# Designing a minibinder against an M22 family peptidase

The target is an M22 (O-sialoglycoprotein endopeptidase) family peptidase from the Terrabacteria group.

Target sequence: MYTLFIDTHYTELRLALFKNNEVWDQFIKCEGKHSEIFIPLLEELLEKNCVTFDDLSGIIIINGPGSFTGVRIGVVVSKLISYCKSVPLKVISYLQALALKYDNECLVGFKDRNGMFVGRFDKDHELIGDYFYLCNQELEDYPENIIEDEEINLDMVYQYLQNKSAVEPHFVKPIYVKKIEVDND

Starting binder: MSEEKKKIIEQVKKAIELFKISVEEFGFDEEEEKEKKKILKDLLKFIFGIDIEELEEVIEEEEN

A model of the two together, with the target as the first chain:
Amino acid sequence: MYTLFIDTHYTELRLALFKNNEVWDQFIKCEGKHSEIFIPLLEELLEKNCVTFDDLSGIIIINGPGSFTGVRIGVVVSKLISYCKSVPLKVISYLQALALKYDNECLVGFKDRNGMFVGRFDKDHELIGDYFYLCNQELEDYPENIIEDEEINLDMVYQYLQNKSAVEPHFVKPIYVKKIEVDND
Amino acid sequence: MSEEKKKIIEQVKKAIELFKISVEEFGFDEEEEKEKKKILKDLLKFIFGIDIEELEEVIEEEEN
Repeated sequence: MYTLFIDTHYTELRLALFKNNEVWDQFIKCEGKHSEIFIPLLEELLEKNCVTFDDLSGIIIINGPGSFTGVRIGVVVSKLISYCKSVPLKVISYLQALALKYDNECLVGFKDRNGMFVGRFDKDHELIGDYFYLCNQELEDYPENIIEDEEINLDMVYQYLQNKSAVEPHFVKPIYVKKIEVDND
Repeated sequence: MSEEKKKIIEQVKKAIELFKISVEEFGFDEEEEKEKKKILKDLLKFIFGIDIEELEEVIEEEEN
């Protein structure tokens, strides 16, 4: 039985298959529009490994934060597959996935072009408070240490989610983080 | 039409409904219309194996 991992939260499109609790195969693409390459690449991954929907025991979706368009596409696709094929769906944010690598309460962030998405996580990797966004200027003056990271550990994500219940596909939503509007009016 | 084909069509209609609800909730805008259509058509063909002509017939019925 296989678990499918989907991450479209930013510029990189990452698809992975887990077999026997390990990363079995993956595709990482940094070029092309997610909307144009996502489904063909997913088809290719499953066909390459001779996997059908009946062979899937789970889907893991990164629900953001990140690119507004990229996150929404990933979430919509994962919801429909889960609903239509009765595949269990599990959700984790990109920031929580990064936080799994750290054993203490910390602020973890990842940068985009204009600033950094940030979350605070406890020793058990659960979010404290809400996600937030710091523009580059705010980031320079931020009083706490933020661990900047950009590389998740897929094996840690898989293992962490094994103890979590699947979610109802209709309730899965992108993470939206309000950016503070810098307005000179 | 066969019983199997009727079941697939009903499943496709439900999938389109979930897609429409999700895209409205997630705030896809007019600029993204081509991207939405591409994803939906590719995904329905991927999930159900329905060709483009059959998909267009079902989509038109849902737009009534």

All structures and binding changes here come from a model's assessment of each predicted interface, not from measurement.

## Helix 1, the loop and their neighbors

The first mutant puts lysine in place of Leu18 and leucine in place of Phe19, both in binder helix 1, and is strongly disfavored by the calculation. Leu18 rests on target Leu80, Tyr83 and His170, of which lysine retains only Tyr83. Leu19 keeps target Leu80 but trades Val76 for Lys79. A charge on this largely nonpolar patch is a plausible cost, though the mutations are not separated.

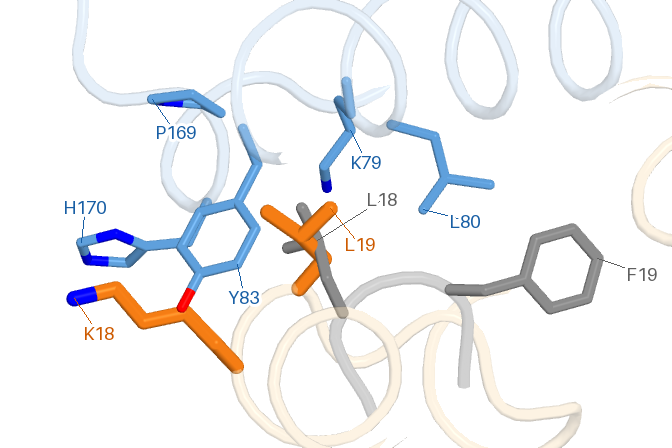
Lys18 and Leu19 near target Leu80, Tyr83 and His170, with the old binder laid onto the new pose (old side chains gray, new orange, target blue). In every panel, a dashed line is a polar contact in that particular model; only those that persist from model to model count as bonds in the text.

Leucine in place of both Phe26 and Phe28, with phenylalanine in place of Leu43, is computed to be very unfavorable against the starting design. At the end of helix 1, Leu26 keeps target Arg72 and Pro174 but gives up the ring's contacts with Val75, Val76, Lys79 and Lys173. In the loop, Leu28 also leaves target Val76, while Phe43 in helix 2 exchanges target Val77 for Cys84.

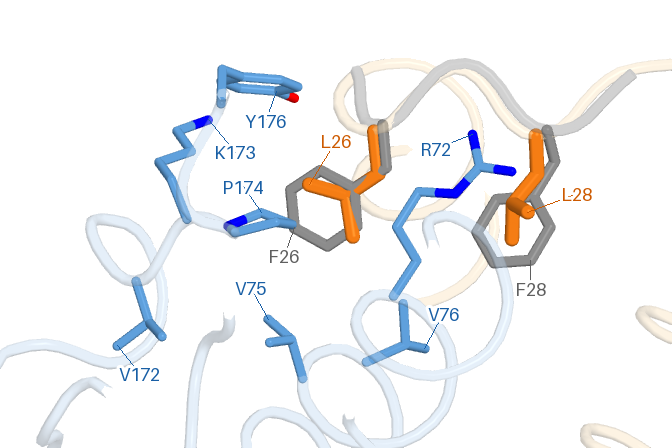
Leu26 and Leu28 beside target Arg72, Val76 and Pro174.

Phenylalanine in place of Leu18 and methionine in place of Ile47 are together predicted to be helpful, and this mutant becomes the running best. The ring keeps leucine's partners and adds target Lys79 and Pro169. Met47, in helix 2, adds target Leu80 to Phe53, Ile81, Cys84 and Lys85. Broader nonpolar coverage probably outweighs the lost salt bridge between binder Glu25 and target Lys173.

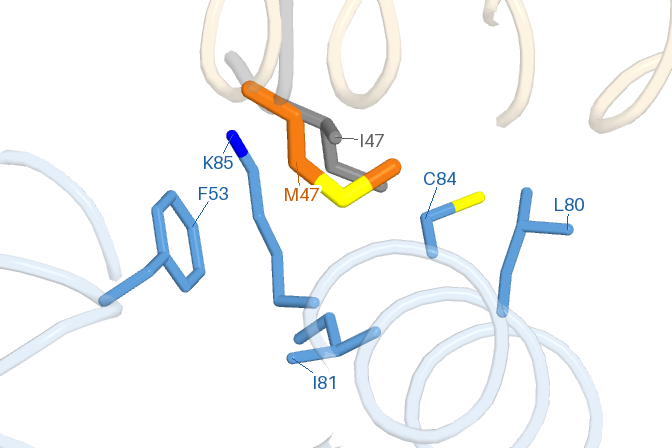
Met47 among target Phe53, Leu80, Ile81, Cys84 and Lys85.

With glutamate in place of Phe26, serine in place of Asp42 and glutamine in place of Met47, the prediction is severely harmful. Glu26 forms a salt bridge with target Lys173 but abandons the ring's packing, and Gln47 withdraws from target Leu80, Ile81 and Cys84. Ser42 still meets target Ile39. The new polar bonds apparently cannot replace the nonpolar burial.

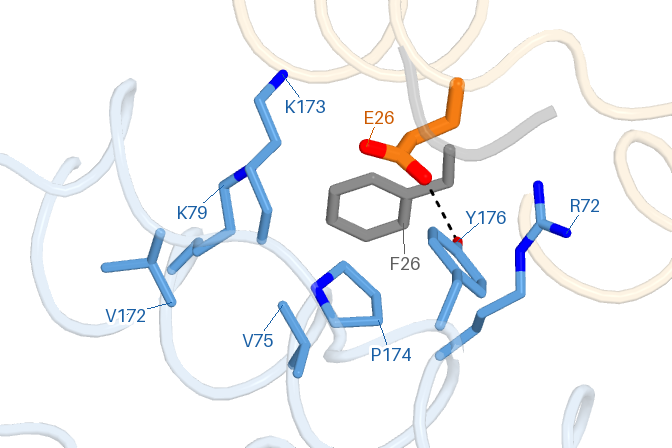
Glu26 near target Arg72, Lys173 and Tyr176.

Leucine in place of Lys14, tryptophan in place of Phe19 and serine in place of Gly27 are predicted to be harmless, leaving the running best unchanged. Trp19 covers target Val76 and Leu80 as phenylalanine does, so its extra bulk finds no new partner. Binder positions 14 and 27 only graze the target with either side chain.

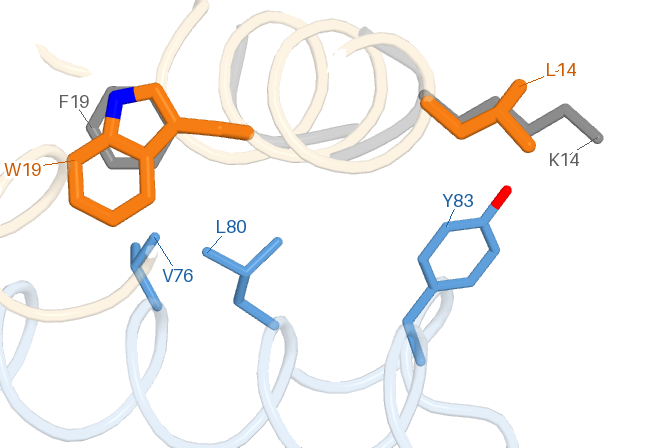
Trp19 and Leu14 near target Val76, Leu80 and Tyr83.

## Along helix 2

Methionine in place of both Glu35 and Phe46 is computed to be neutral, and is not retained. Met35 extends from target Ser35 to Thr69 and Ile73, while Met46 keeps most of the ring's partners but loses target Leu46. A hydrogen bond from binder Glu32 to target Thr69 disappears, so gains and losses may cancel.

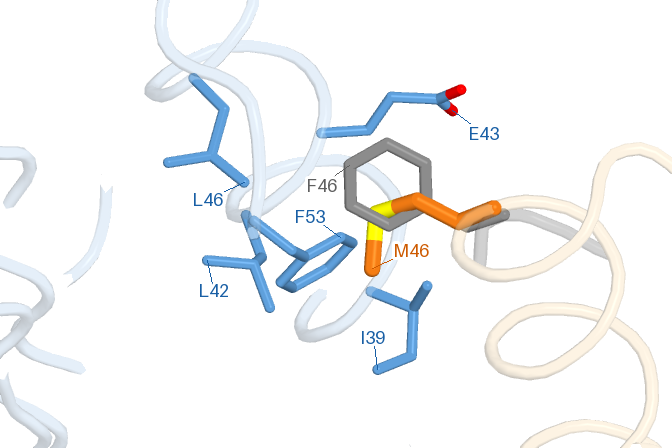
Met46 against target Ile39, Leu42, Glu43 and Phe53.

The calculation assesses methionine in place of Phe28, glutamine in place of Asp42 and tyrosine in place of Phe48 as favorable, and all three enter the running best. Gln42 lies on target Ile39 as aspartate does, but without a charge beside that nonpolar residue. Tyr48 shifts from target Cys84 to Lys85, and Met28 only brushes target Arg72 and Val76. Binder Glu25 gains a salt bridge to target Lys79, and Glu35 a hydrogen bond to target Ser35. No single mutation can be credited.

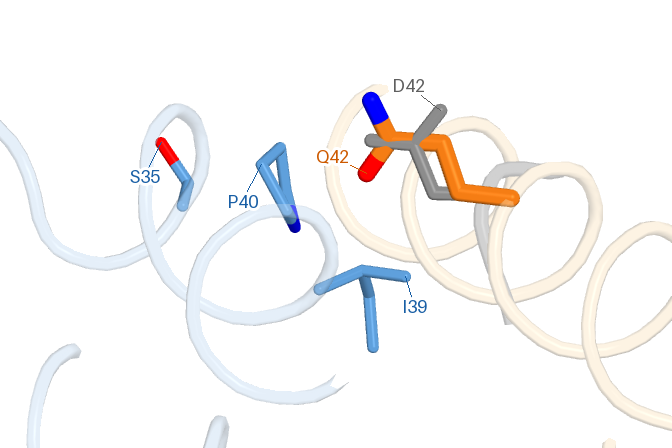
Gln42 beside target Ser35, Ile39 and Pro40.

Glycine in place of Glu35, with proline in place of Phe46, is heavily disfavored. Gly35 loses the hydrogen bond and packing with target Ser35, and Pro46 keeps target Glu43 and Phe53 but not Leu42 or Leu46. Both residues tend to destabilize helices, so helix 2 itself may suffer.

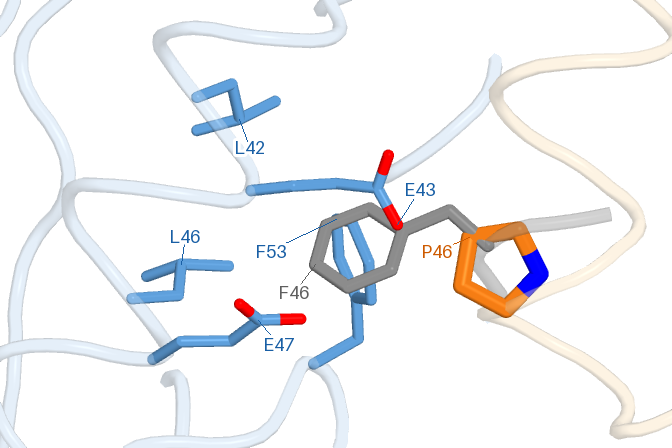
Pro46 facing target Leu42, Glu43, Leu46 and Phe53.

## Around target Leu80

A mutant with asparagine in place of Phe18, lysine in place of Gly27 and valine in place of Leu43 is predicted to be very harmful. The small, polar Asn18 merely skims target Tyr83 and His170, vacating the patch the ring covers, which seems the likeliest cause. Val43 keeps target Ile39 and Leu80 but swaps Ile81 for Val77, and Lys27 stays peripheral.

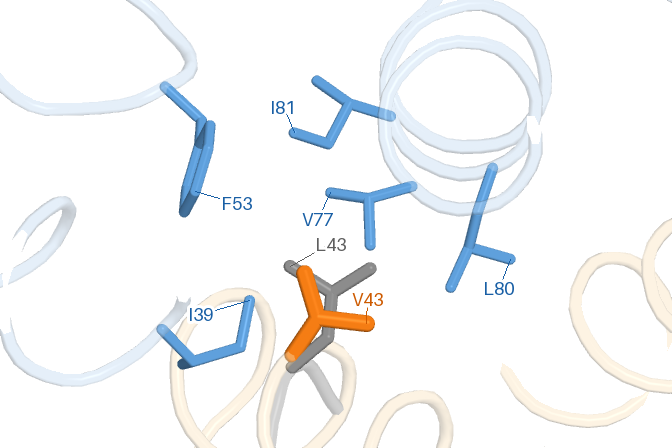
Val43 among target Ile39, Val77, Leu80 and Ile81.

Methionine in place of both Ala15 and Phe18, with glycine in place of Leu40, is computed to be highly unfavorable. Contacts explain this poorly, since Met18 keeps all the ring's partners and Met15 settles onto target Leu80 and Cys84. Gly40, however, nearly loses touch with target Leu80 and may weaken helix 2, and binder Met47 slips off target Cys84.

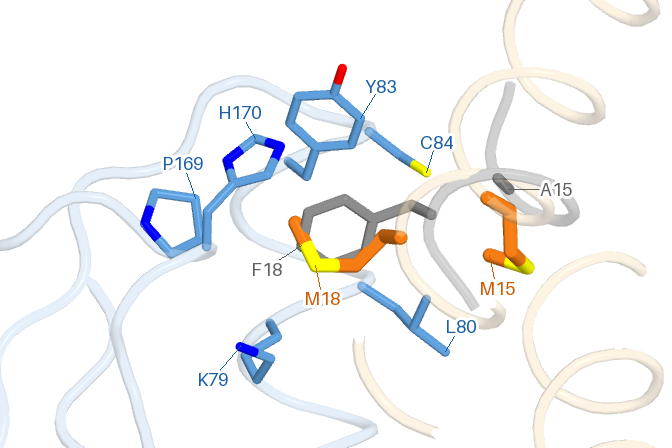
Met18 and Met15 near target Leu80, Tyr83, Cys84 and His170.

## The center and edges of the interface

Alanine in place of Lys14 and isoleucine in place of Phe46 make little computed difference and are set aside. Position 14 remains marginal to target Tyr83. Ile46 holds target Glu43 and Phe53 and reaches Ile39, while releasing Leu42 and Leu46, which suggests that a ring is optional here.

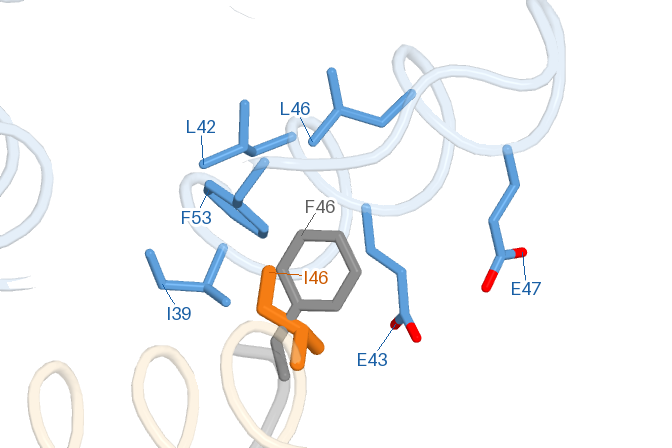
Ile46 against target Ile39, Glu43 and Phe53.

Glutamine in place of Ser22, together with histidine in place of Lys36, is favored by the calculation and gives a new running best. Serine hardly reaches target Lys79, whereas the longer glutamine hydrogen-bonds to it, as the salt bridge from binder Glu25 lapses. His36, in helix 2, keeps target Ile73 and trades Arg72 for Val76. Removing a positive charge from beside that arginine may also help.

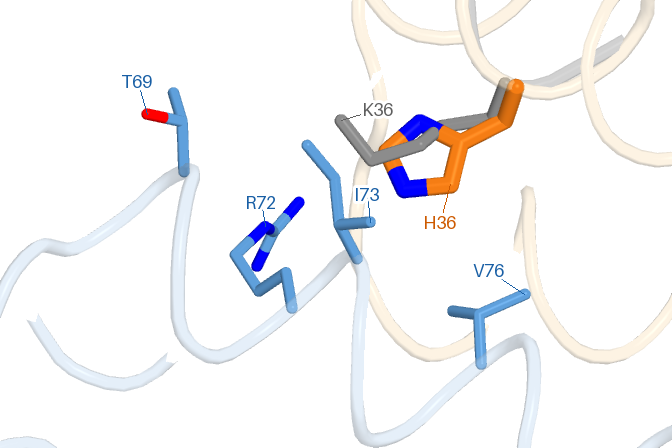
His36 near target Arg72, Ile73 and Val76.

Tyrosine in place of Glu25, valine in place of Ile39 and alanine in place of Glu53 are predicted to be harmless, but are not carried forward. Tyr25 leans on target Lys173, where glutamate only grazes Lys79 and His170. The shorter Val39 keeps target Ser35 and Ile39 but loses Ile73. Binder position 53, in helix 3, stays clear of the target.

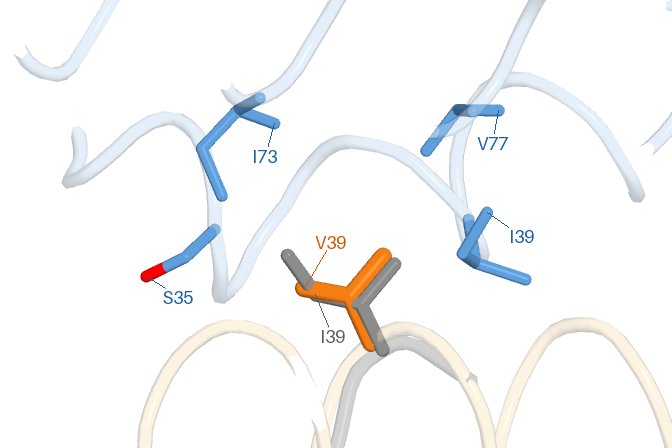
Binder Val39 near target Ser35, Ile39 and Ile73.

Leucine in place of Met28 and phenylalanine in place of Leu43 are computed to be unfavorable. Leu28 settles against target Arg72, and Phe43 has the same partners as leucine, target Ile39, Leu80 and Ile81. Elsewhere, binder Phe18, Glu35 and His36 each lose a target interaction, so the ring may be shifting the fit. The same pair appears in the strongly disfavored second mutant, and neither mutation is tested alone.

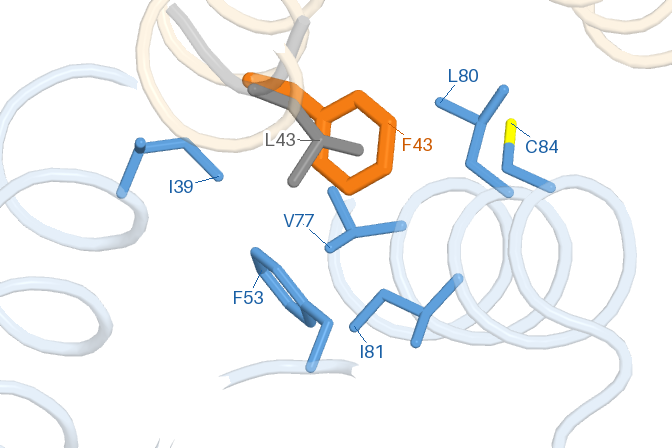
Phe43 among target Ile39, Leu80 and Ile81.

## The end of helix 1 and binder position 46

Arginine in place of Ile21, with tyrosine in place of Glu25, is neither favored nor disfavored, so the running best stands. Tyr25 again meets target Lys173, and position 21 makes no lasting contact with either side chain. This edge of helix 1 appears permissive.

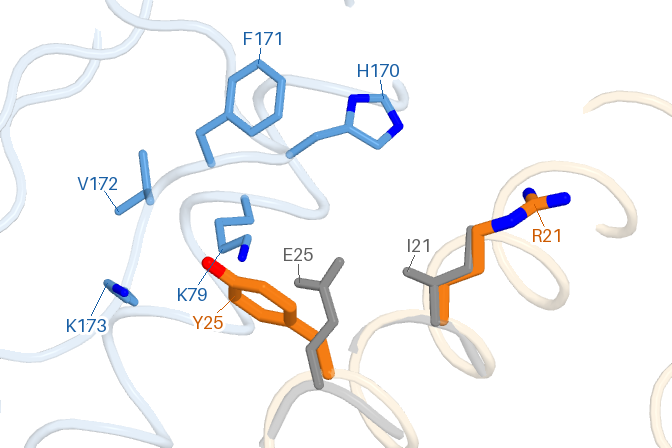
Tyr25 and Arg21 near target Lys79, His170 and Lys173.

Arginine in place of Ile21, now with alanine in place of Phe46, is also computed to be neutral and is not kept. Arg21 just brushes target His170. Ala46 retains only target Glu43 and Phe53, while binder Leu43 and Met47 gain target contacts that may compensate. Since proline has the same partners as alanine, the earlier penalty probably stems from its backbone or from the accompanying Gly35.

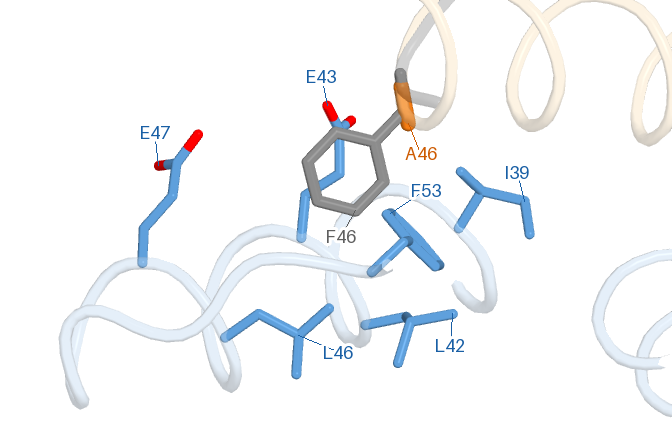
Ala46 facing target Glu43 and Phe53.

Leucine in place of both Phe26 and Phe46, with aspartate in place of Glu31, is predicted to be harmless and does not displace the running best. Leu26 loses packing on target Arg72 and Val76 but keeps Pro174 and the backbone hydrogen bond to Arg72. Leu46 exchanges target Leu46 for Ile39, and binder position 31 remains out of contact. The ring at position 26 therefore seems dispensable in this background.

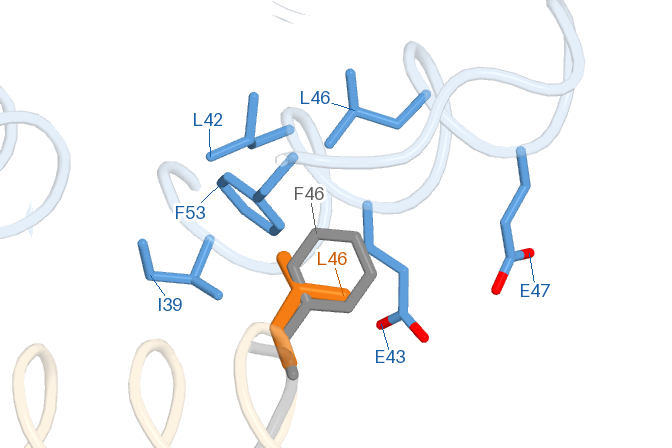
Binder Leu46 against target Ile39, Leu42, Glu43 and Phe53.

Lysine in place of Gln22, tyrosine in place of Phe26 and asparagine in place of Gly27 are disfavored by the calculation. Lys22 hydrogen-bonds to target His170, but replaces glutamine's bond to target Lys79 with a close approach of like charges, a plausible penalty. Tyr26 preserves the ring's contacts and adds its own hydrogen bond to target Lys79, while Asn27 loses glycine's faint contact with target Arg72.

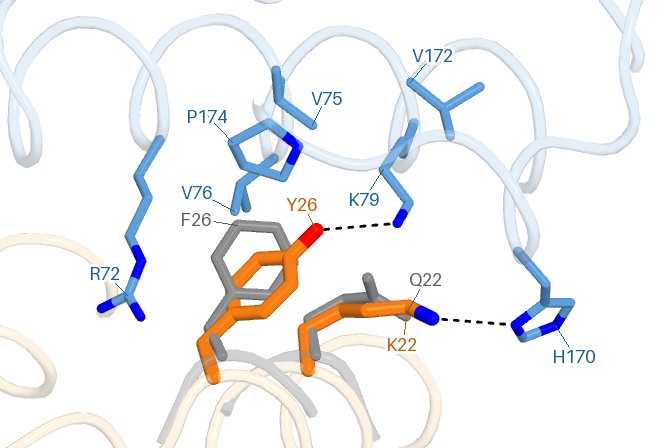
Tyr26 and Lys22 near target Arg72, Val76, Lys79 and His170.

## What the target wants from a binder

The best design carries Phe18, Gln22, Met28, His36, Gln42, Met47 and Tyr48. It is strongly favored over the start by the calculation, and its interface is predicted with confidence.

Final binder: MSEEKKKIIEQVKKAIEFFKIQVEEFGMDEEEEKEHKKILKQLLKFMYGIDIEELEEVIEEEEN

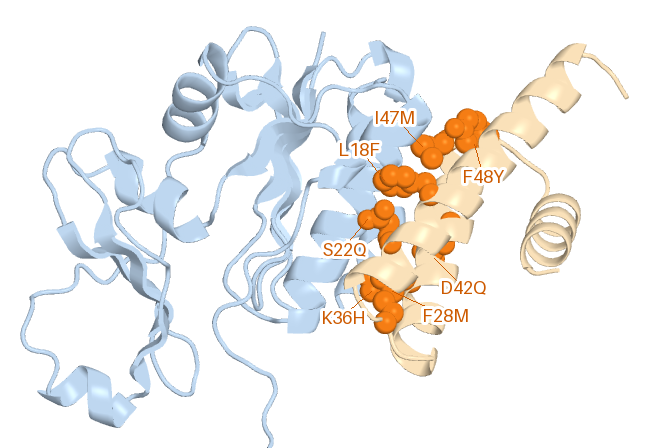
The final complex, with the target pale blue, the binder pale orange and the side chains that differ from the start as orange spheres.

The predictions favor nonpolar coverage of the target surface around Leu80, supplied by phenylalanine at binder position 18, an aromatic residue at 19, leucine at 40 and 43, and methionine at 47. Position 26 suits phenylalanine or leucine beside target Pro174. Around this core, they favor glutamine at 22 for target Lys79, histidine at 36 over target Ile73 and Val76, and glutamine at 42 against target Ile39. Binder Glu32 and Glu35 supply polar bonds to target Arg72 and Ser35. Position 46 accepts nonpolar residues from alanine to phenylalanine, and positions 14, 21 and 25 appear tolerant.

Because the mutations come in groups, the cautions are inferences. The predictions argue against polar or charged residues at binder positions 18 and 47, glutamate at 26, a positive charge at 22 facing target Lys79, phenylalanine at 43 combined with leucine at 28, and glycine or proline within helix 2.